The target is an FkbM methyltransferase domain-containing protein from Paralvinella palmiformis, possibly just one domain of it. The site considered here spans helix, strand and loop, and the binder is a 117-residue nanobody.

Target sequence: MLNACLSPTRKATTLNFTQYGTAGGLTDLIPDEQREFFGYKRKPIEIQCFPLYSILSALGIKKIDYFSLDIEGPEVEVLQTIPLNEIIINVLSVEKRIMNNPNGTAKKIDDIIRVLKPYGYHMERIVYLDVIVSRLPTN

Starting nanobody: QVQLQESGGGLVQAGGSLRLSCKASGITFSNFDFTWYRQAPGKERELVALIFIGDATYTVDSVKGRFTISRDNVQNTVYLEMNNLKPEDTAVYYCNAQDEDYRREYWGQGTQVTVSS

Folding the sequences together gives this model.
């Protein structure tokens, strides 16, 4: 099983993973009632991270209709690594929540829009933990 | 029974002001995030402004500096103060309430705002 994350830079790198954050289901084998305990209290581990574009290029993917980005923190940084003029992503769902920090959440929404606006994206709606953005047809 | 009731819409000349209200009943008001959306004829609904639990706010660029969202937890009411209104602000405005933890969402019926040139 490959244990990897999305790099917040355009380079493959190794990062310390926090007890609260991951790009996927790290606790599949732990009972539900203990999953939050172990996931939140485990000491950080080093994990290999790849730029999303590097992964998509390796798979030959240039068009995505819907992409959900929920990696518990560096969503804005990861978005900045994507050449959105080369990769067509029609709709993005990006996690906006910063736990117990509504001012930080508001700023994160602003940062998401600031990064995506030059590529023609606009905010569609808020759905629970996520902001949904889409790109208007240029033609 | 949960109800979100918008009011305060109407006809106003360009440059004018309106205050929209969204009165909530049947929910624990202080546990919800509130959002104003608007929909012009023939267009998709778009987000305008959002207020979180704890009163942090977000306002989209097209209305920033002109519109202000606020809430009154005693009156269970959310407001949208709209100043320097423009014809492109003409739309039905909807109040939305979401509780992220319990994934509950409610919509109002909408109130018409019409800005004449």
């Amino acid at each position: 099983m490959l244990n990897a994350c999305l790099s917040p830079t355009r380079k493959a790198t190794t990062l310390n993973f926090t007890q609260y954050g991951t790009a996927g289901g790290l606790t599949d084998l732990i009972p539900d009632e203990q999953r939050e305990f172990f996931g939140y209290k485990r000491k950080p581990i080093e994990i290999q991270c790849f730029p999303l574009y590097s992964i998509l290029s390796a798979l030959g993917i240039k068009k995505i209709d819907y992409f959900s980005l929920d990696i518990e923190g560096p969503e804005v940084e990861v978005l900045q690594t994507i050449p959105l003029n080369e990769i067509i992503i029609n709709v993005l769902s990006v996690e906006k929540r910063i736990m117990n920090n509504p001012n930080g959440t508001a700023k994160k929404i602003d940062d998401i829009i600031r990064v995506l606006k030059p590529y023609g994206y606009h905010m569609e709606r808020i759905v629970y933990l996520d902001v949904i953005v889409s790109r208007l047809p240029t033609n | 029974q949960v109800q979100l009731q918008e009011s305060g819409g109407g006809l106003v000349q360009a440059g004018g002001s309106l205050r929209l209200s969204c009165k909530a009943s049947g929910i624990t008001f202080s546990n919800f995030d509130f959002t104003w959306y608007r929909q012009a004829p023939g267009k998709e609904r778009e987000l305008v402004a959002l207020i979180f639990i704890g009163d942090a706010t977000y306002t989209v660029d097209s209305v920033k500096g002109r519109f202000t969202i606020s809430r009154d937890n005693v009156q269970n009411t959310v407001y949208l103060e709209m100043n320097n209104l423009k014809p492109e602000d003409t739309a039905v405005y909807y109040c939305n309430a979401q509780d992220e933890d319990y994934r509950r969402e409610y919509w109002g019926q909408g109130t018409q705002v019409t800005v004449s040139s």

All structures and binding outcomes here are computed predictions, not measurements. Residues are numbered sequentially along each chain, without an antibody numbering scheme. Each design is made from, and compared with, the best one so far, called the reference. The first reference is the starting nanobody, which has no reliable placement on the target.

## Design 1: position 99

Q: What happens when D99G removes an acidic side chain from the binder's CDR3 loop?

A: Predicted affinity decreases. Neither version docks convincingly, so no contacts can explain the difference. The starting nanobody remains the reference.

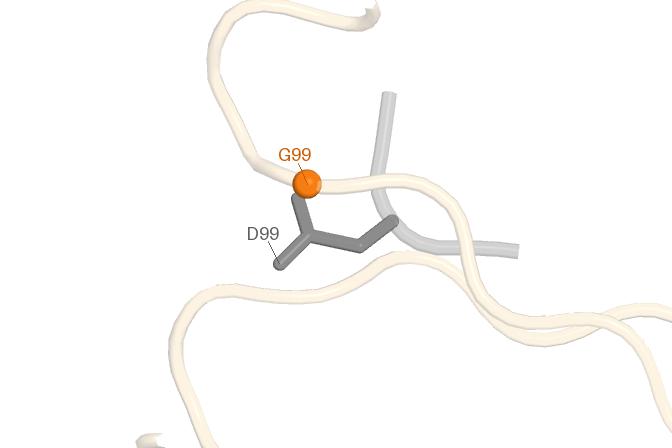
D99G, with no target residue near enough to draw; close-ups show the old side chain in gray, the new in orange and target residues in blue. Throughout, dashed lines are the polar contacts of just the one model drawn; the description keeps to bonds found in a majority of the models.

## Design 2: position 50

Q: L50I swaps leucine for its isomer in CDR2. Does that matter?

A: Yes, predicted affinity increases. The nanobody now takes a definite position, with its Ile50 against Ile126 on a target strand. Isoleucine branches closer to the backbone than leucine, and that shape may fit this hydrophobic spot better. This design becomes the reference.

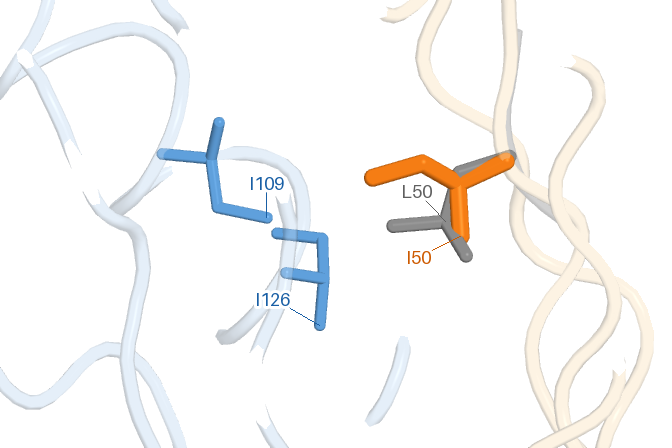
L50I beside target Ile109 and Ile126.

## Design 3: positions 58, 98 and 103

Q: How does the binder fare with Y58M in CDR2 plus Q98I and R103F in CDR3?

A: Predicted affinity decreases sharply, and the docking becomes unreliable. In the reference, binder Tyr58 lies against target Ile109, Asp110 and Met123. Binder Gln98 hydrogen-bonds to the backbone of target Ile126 and Tyr128, while binder Arg103 rests on that tyrosine and bonds to it through its own backbone. Isoleucine cannot make glutamine's side-chain hydrogen bonds, a plausible cost, but no edit can be singled out.

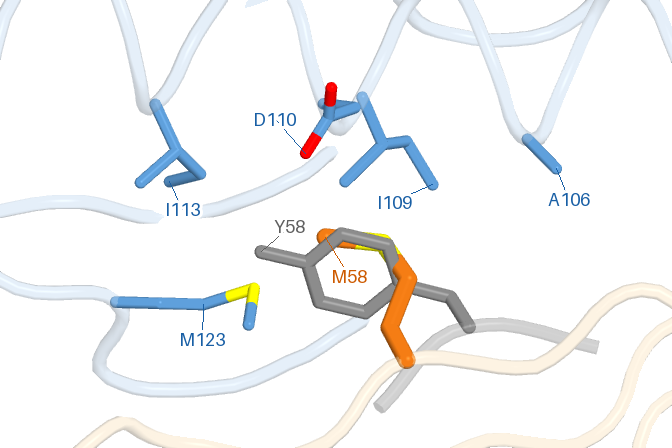
Y58M among target Ala106, Ile109, Asp110, Ile113 and Met123.

## Design 4: position 104

Q: What follows from R104T, which puts a short, neutral residue in place of a CDR3 arginine?

A: A large decrease in predicted affinity follows, with no dependable binding position. Binder Arg104 only grazes target Tyr128, too little to explain the loss. It may instead help maintain the loop's shape.

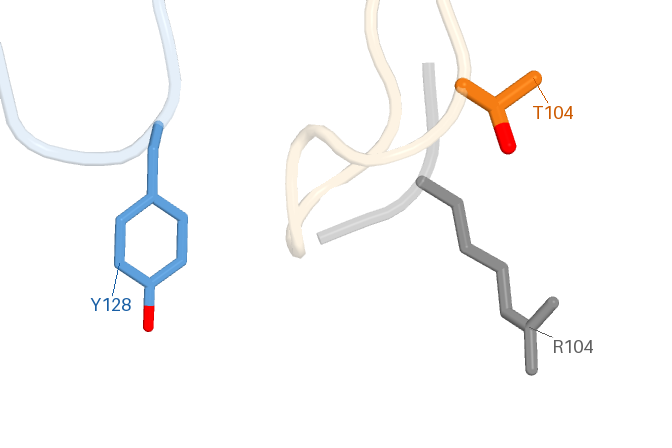
R104T near target Tyr128.

## Design 5: position 58

Q: What does Y58R do, bringing a positive charge into CDR2?

A: It decreases predicted affinity greatly, and the model cannot place the binder with confidence. Arginine might seem a partner for target Asp110, but binder Tyr58 also touches target Ile109 and Met123. A long, charged side chain probably suits these nonpolar neighbours poorly.

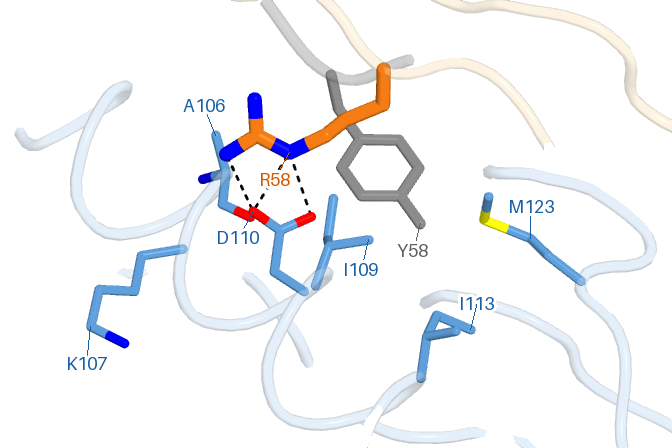
Y58R among target Ala106, Lys107, Ile109, Asp110, Ile113 and Met123.

## Design 6: position 105

Q: How does histidine compare with glutamate in the CDR3 edit E105H?

A: Predicted affinity decreases steeply. Binder Glu105 forms a salt bridge with target Arg125 and leans on target Tyr128. Histidine has no negative charge to offer the arginine, which may be why the complex loses its defined arrangement.

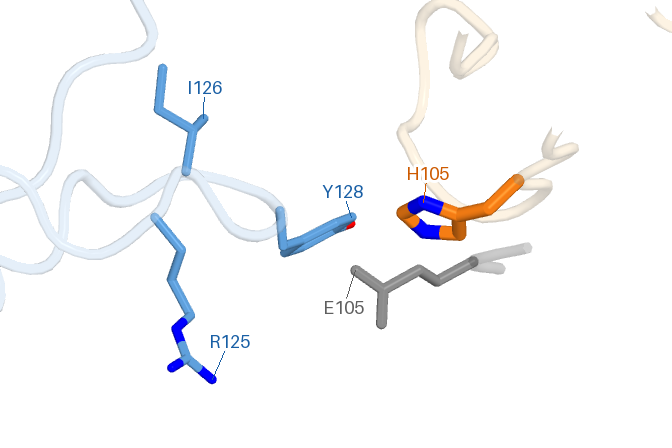
E105H with target Arg125, Ile126 and Tyr128.

## Design 7: position 99

Q: D99N keeps the size of this CDR3 residue and removes its charge. What is the effect?

A: The effect is a large decrease in predicted affinity, and the placement turns uncertain. Binder Asp99 makes only glancing contact with target Tyr128, so the interface offers no clear explanation.

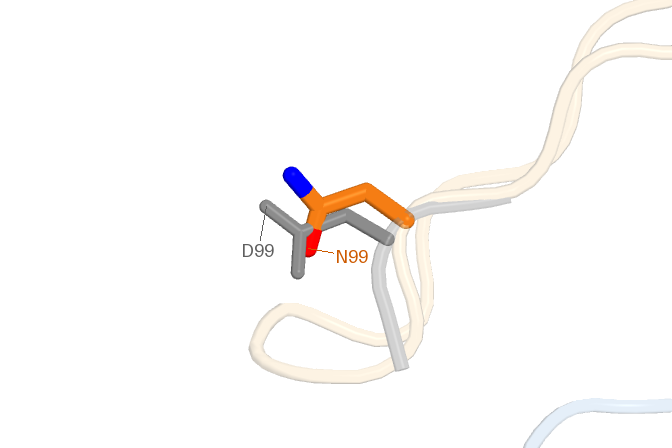
D99N, with no target residue close enough to be shown.

## Design 8: positions 50, 99 and 100

Q: What comes of combining I50S in CDR2 with two aromatic edits in CDR3, D99Y and E100F?

A: Predicted affinity decreases. Binder Ser50 scarcely reaches target Ile126, and binder Tyr99, like the aspartate, just brushes target Tyr128. Binder Phe100 keeps glutamate's contact with Tyr128 but gives up target Leu129 and the salt bridges to target Lys96 and Arg97.

Elsewhere, binder Asp33 replaces Asp101 as a partner for target Arg97 and meets Tyr128. Binder Gln98 gains contact with target Val127 but loses its hydrogen bond to Ile126, and binder Arg103 loses its bond to Tyr128. The losses seem to outweigh the gains, though the edits cannot be judged separately.

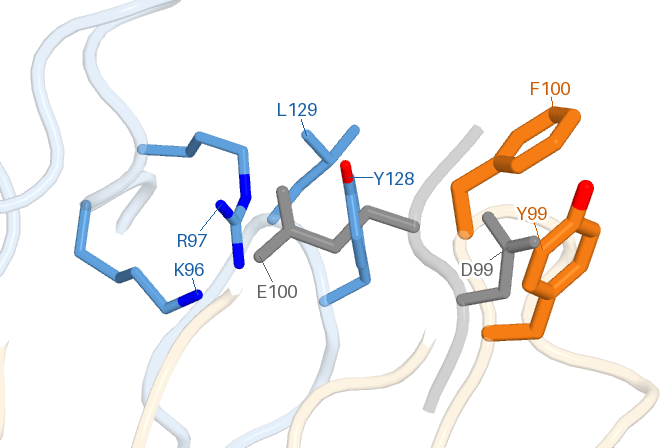
E100F and D99Y with target Lys96, Arg97, Tyr128 and Leu129.

## Design 9: position 52

Q: F52L trades a CDR2 aromatic ring for a smaller hydrophobic side chain. Which way does the prediction move?

A: Predicted affinity increases. Binder Phe52 sits against Thr105, Ala106 and Ile109 of a target helix. Leucine keeps the threonine and alanine but exchanges Ile109 for Pro102, suggesting that it settles more comfortably toward the start of the helix. The edit is carried into the new reference.

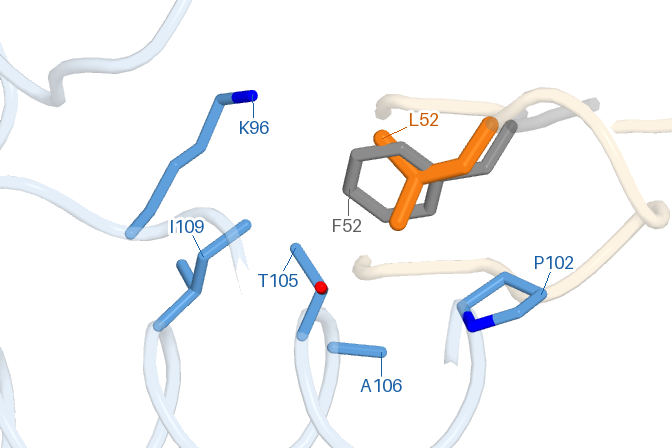
F52L with target Lys96, Pro102, Thr105, Ala106 and Ile109.

## Design 10: position 50

Q: What if I50V shortens this CDR2 side chain by one carbon?

A: Predicted affinity then decreases. Binder Val50 still touches target Ile126, but probably fills the space less fully. Together with the starting leucine, this suggests that both length and branching matter here.

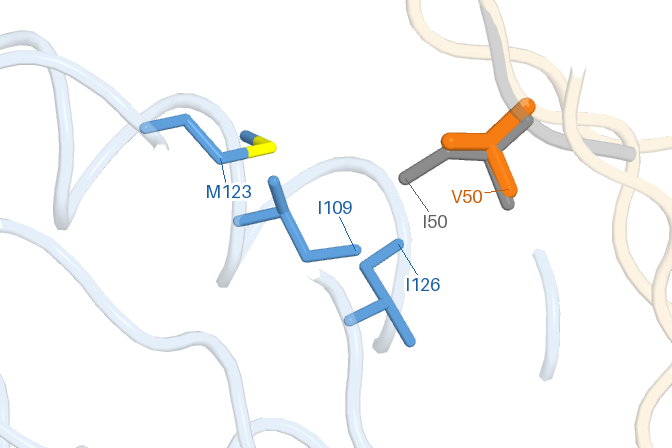
I50V near target Ile109, Met123 and Ile126.

## Design 11: position 54

Q: How does CDR2 respond when G54S gives a glycine position a side chain?

A: The result is a decrease in predicted affinity. Binder Ser54 meets target Pro102 more fully than glycine does, as does binder Ile53, and binder Glu105 regains target Tyr128. However, binder Leu52 leaves target Thr105, and binder Ala56 leaves target Pro102 and Asn103. Serine appears to shift the loop at its neighbours' expense.

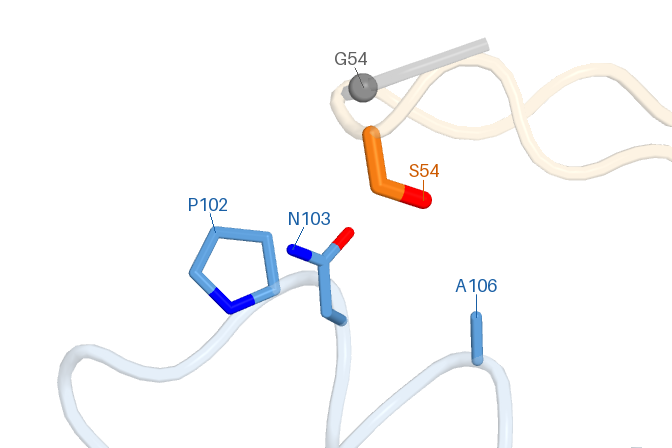
G54S with target Pro102, Asn103 and Ala106, the old binder laid onto the new pose.

## Design 12: position 105

Q: What does a tyrosine do in CDR3 with E105Y?

A: Predicted affinity decreases markedly, leaving no trustworthy docking. Tyrosine cannot reproduce the salt bridge from binder Glu105 to target Arg125. As with histidine, the missing negative charge is a likely cause, though the ring's bulk may contribute.

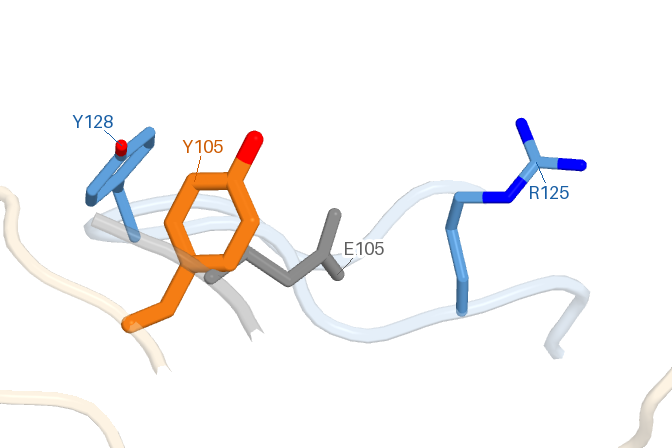
E105Y beside target Arg125 and Tyr128.

## Design 13: positions 50, 99 and 103

Q: Where do I50Q in CDR2 and D99Y and R103H in CDR3 take the binder?

A: They bring a large decrease in predicted affinity, and its position is no longer well defined. The edits put a polar residue where binder Ile50 meets target Ile126, and alter binder Asp99 and Arg103, which touch target Tyr128 lightly and closely, respectively. Any of them could be responsible.

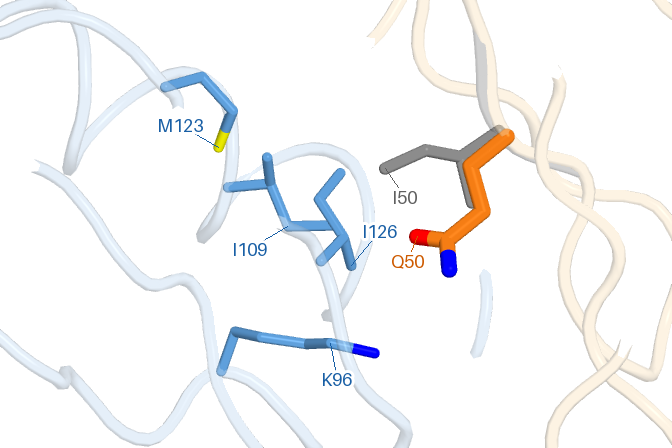
I50Q with target Lys96, Ile109, Met123 and Ile126.

## Design 14: position 58

Q: Y58V replaces the CDR2 tyrosine with a small, branched residue. How does it compare?

A: With valine, predicted affinity increases. Binder Val58 keeps target Ile109, gives up Asp110 and Met123, and picks up Ala106. A compact nonpolar group seems to match this helix face better than tyrosine or arginine does. This design takes over as the reference.

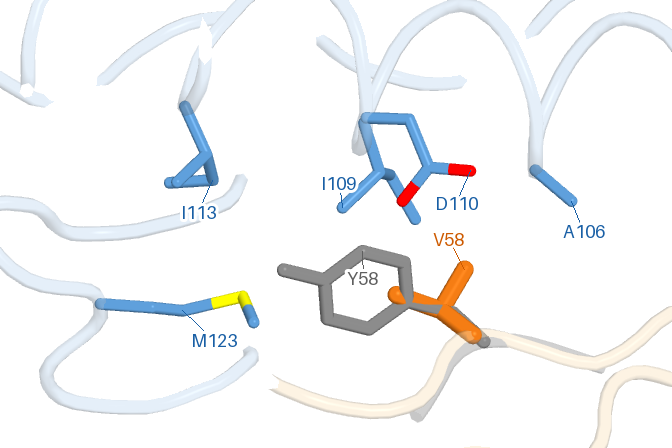
Y58V among target Ala106, Ile109, Asp110, Ile113 and Met123.

## Design 15: positions 53, 99 and 102

Q: What is the combined effect of I53W in CDR2 with D99N and Y102E in CDR3?

A: Predicted affinity increases. Binder Ile53 hardly reaches target Pro102, whereas the broad ring of Trp53 lies against both Pro102 and Asn100. Binder Asn99 still only skims target Tyr128, binder position 102 has no lasting target contact before or after, and binder Glu105 gains contact with Tyr128.

Tryptophan is the most visible candidate for the gain, but is never tested alone. D99N, costly by itself in an earlier reference, is tolerated in this setting. All three edits pass into the new reference.

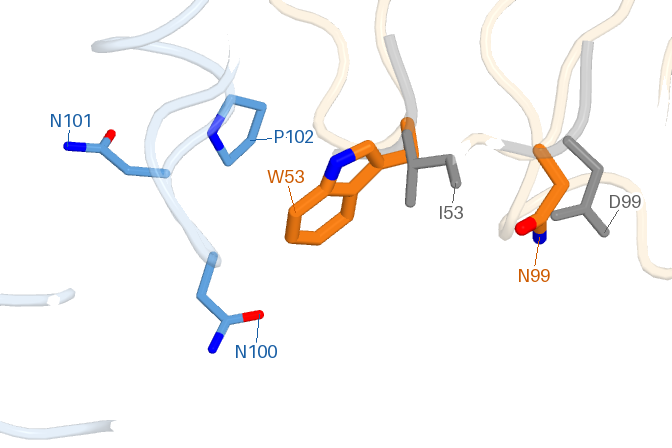
I53W and D99N with target Asn100, Asn101 and Pro102.

## Design 16: positions 56, 57 and 100

Q: What happens with A56S and T57S in CDR2, joined by E100F in CDR3?

A: Together they decrease predicted affinity. Binder Ser56 keeps target Pro102 and turns alanine's contact with target Asn103 into hydrogen bonds, while binder position 57 stays at the fringe of target Ala106. Binder Phe100 retains target Tyr128 and Leu129, but loses Arg97 and the salt bridge to Lys96. Binder Asp33 again replaces Asp101 opposite Arg97, and binder Glu105 leaves Tyr128. Both designs containing E100F lose ground, which suggests, without isolating it, that this charge matters.

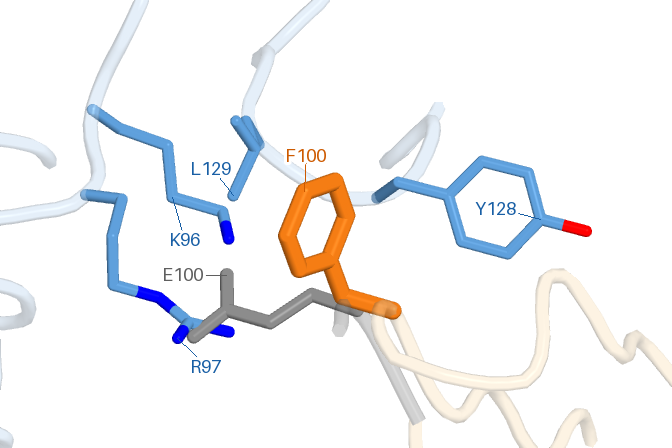
E100F with target Lys96, Arg97, Tyr128 and Leu129.

## What the predictions favor

Design 15 is the best overall, carrying L50I, F52L, I53W, Y58V, D99N and Y102E. Its predicted affinity is far above the start's, and its interface is modelled with confidence.

Final nanobody: QVQLQESGGGLVQAGGSLRLSCKASGITFSNFDFTWYRQAPGKERELVAIILWGDATVTVDSVKGRFTISRDNVQNTVYLEMNNLKPEDTAVYYCNAQNEDERREYWGQGTQVTVSS

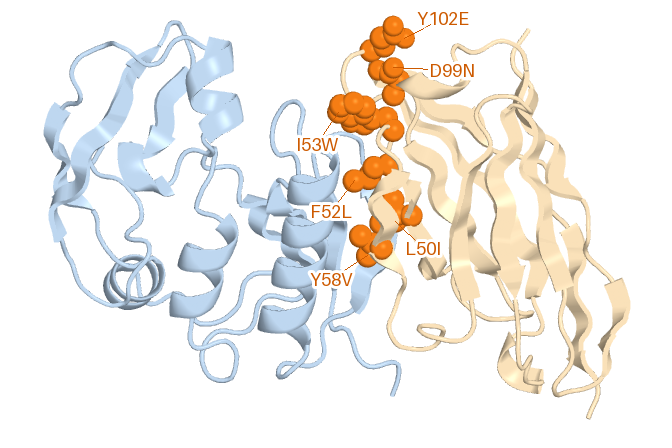
The whole final complex, with the target pale blue, the binder pale orange and side chains that differ from the start as orange spheres.

In CDR2, the predictions favor well-fitted hydrophobic side chains: Ile50 against target Ile126, and Leu52 and Val58 along the target helix from Pro102 to Ile109. Binder Trp53 covers target Asn100 and Pro102, with Gly54 apparently letting Ala56 stay against the target.

In CDR3, they favor acids facing the target's basic residues: Glu100 with Lys96, Asp101 with Arg97 and Glu105 with Arg125. Binder Gln98 hydrogen-bonds to the backbone of target Ile126 and Tyr128, and binder Arg103 also engages Tyr128. The unedited framework contributes too, with Tyr37 and Leu47 against the target strand around Arg125 and Ile126, and Asp61 paired with target Lys117.

The predictions argue against shortening binder Ile50, adding serine at 54, placing arginine at 58 or replacing Glu100 or Glu105 with uncharged rings. Binder Asp99 and Arg104 also call for care: they hardly touch the target, yet single edits to either decrease predicted affinity.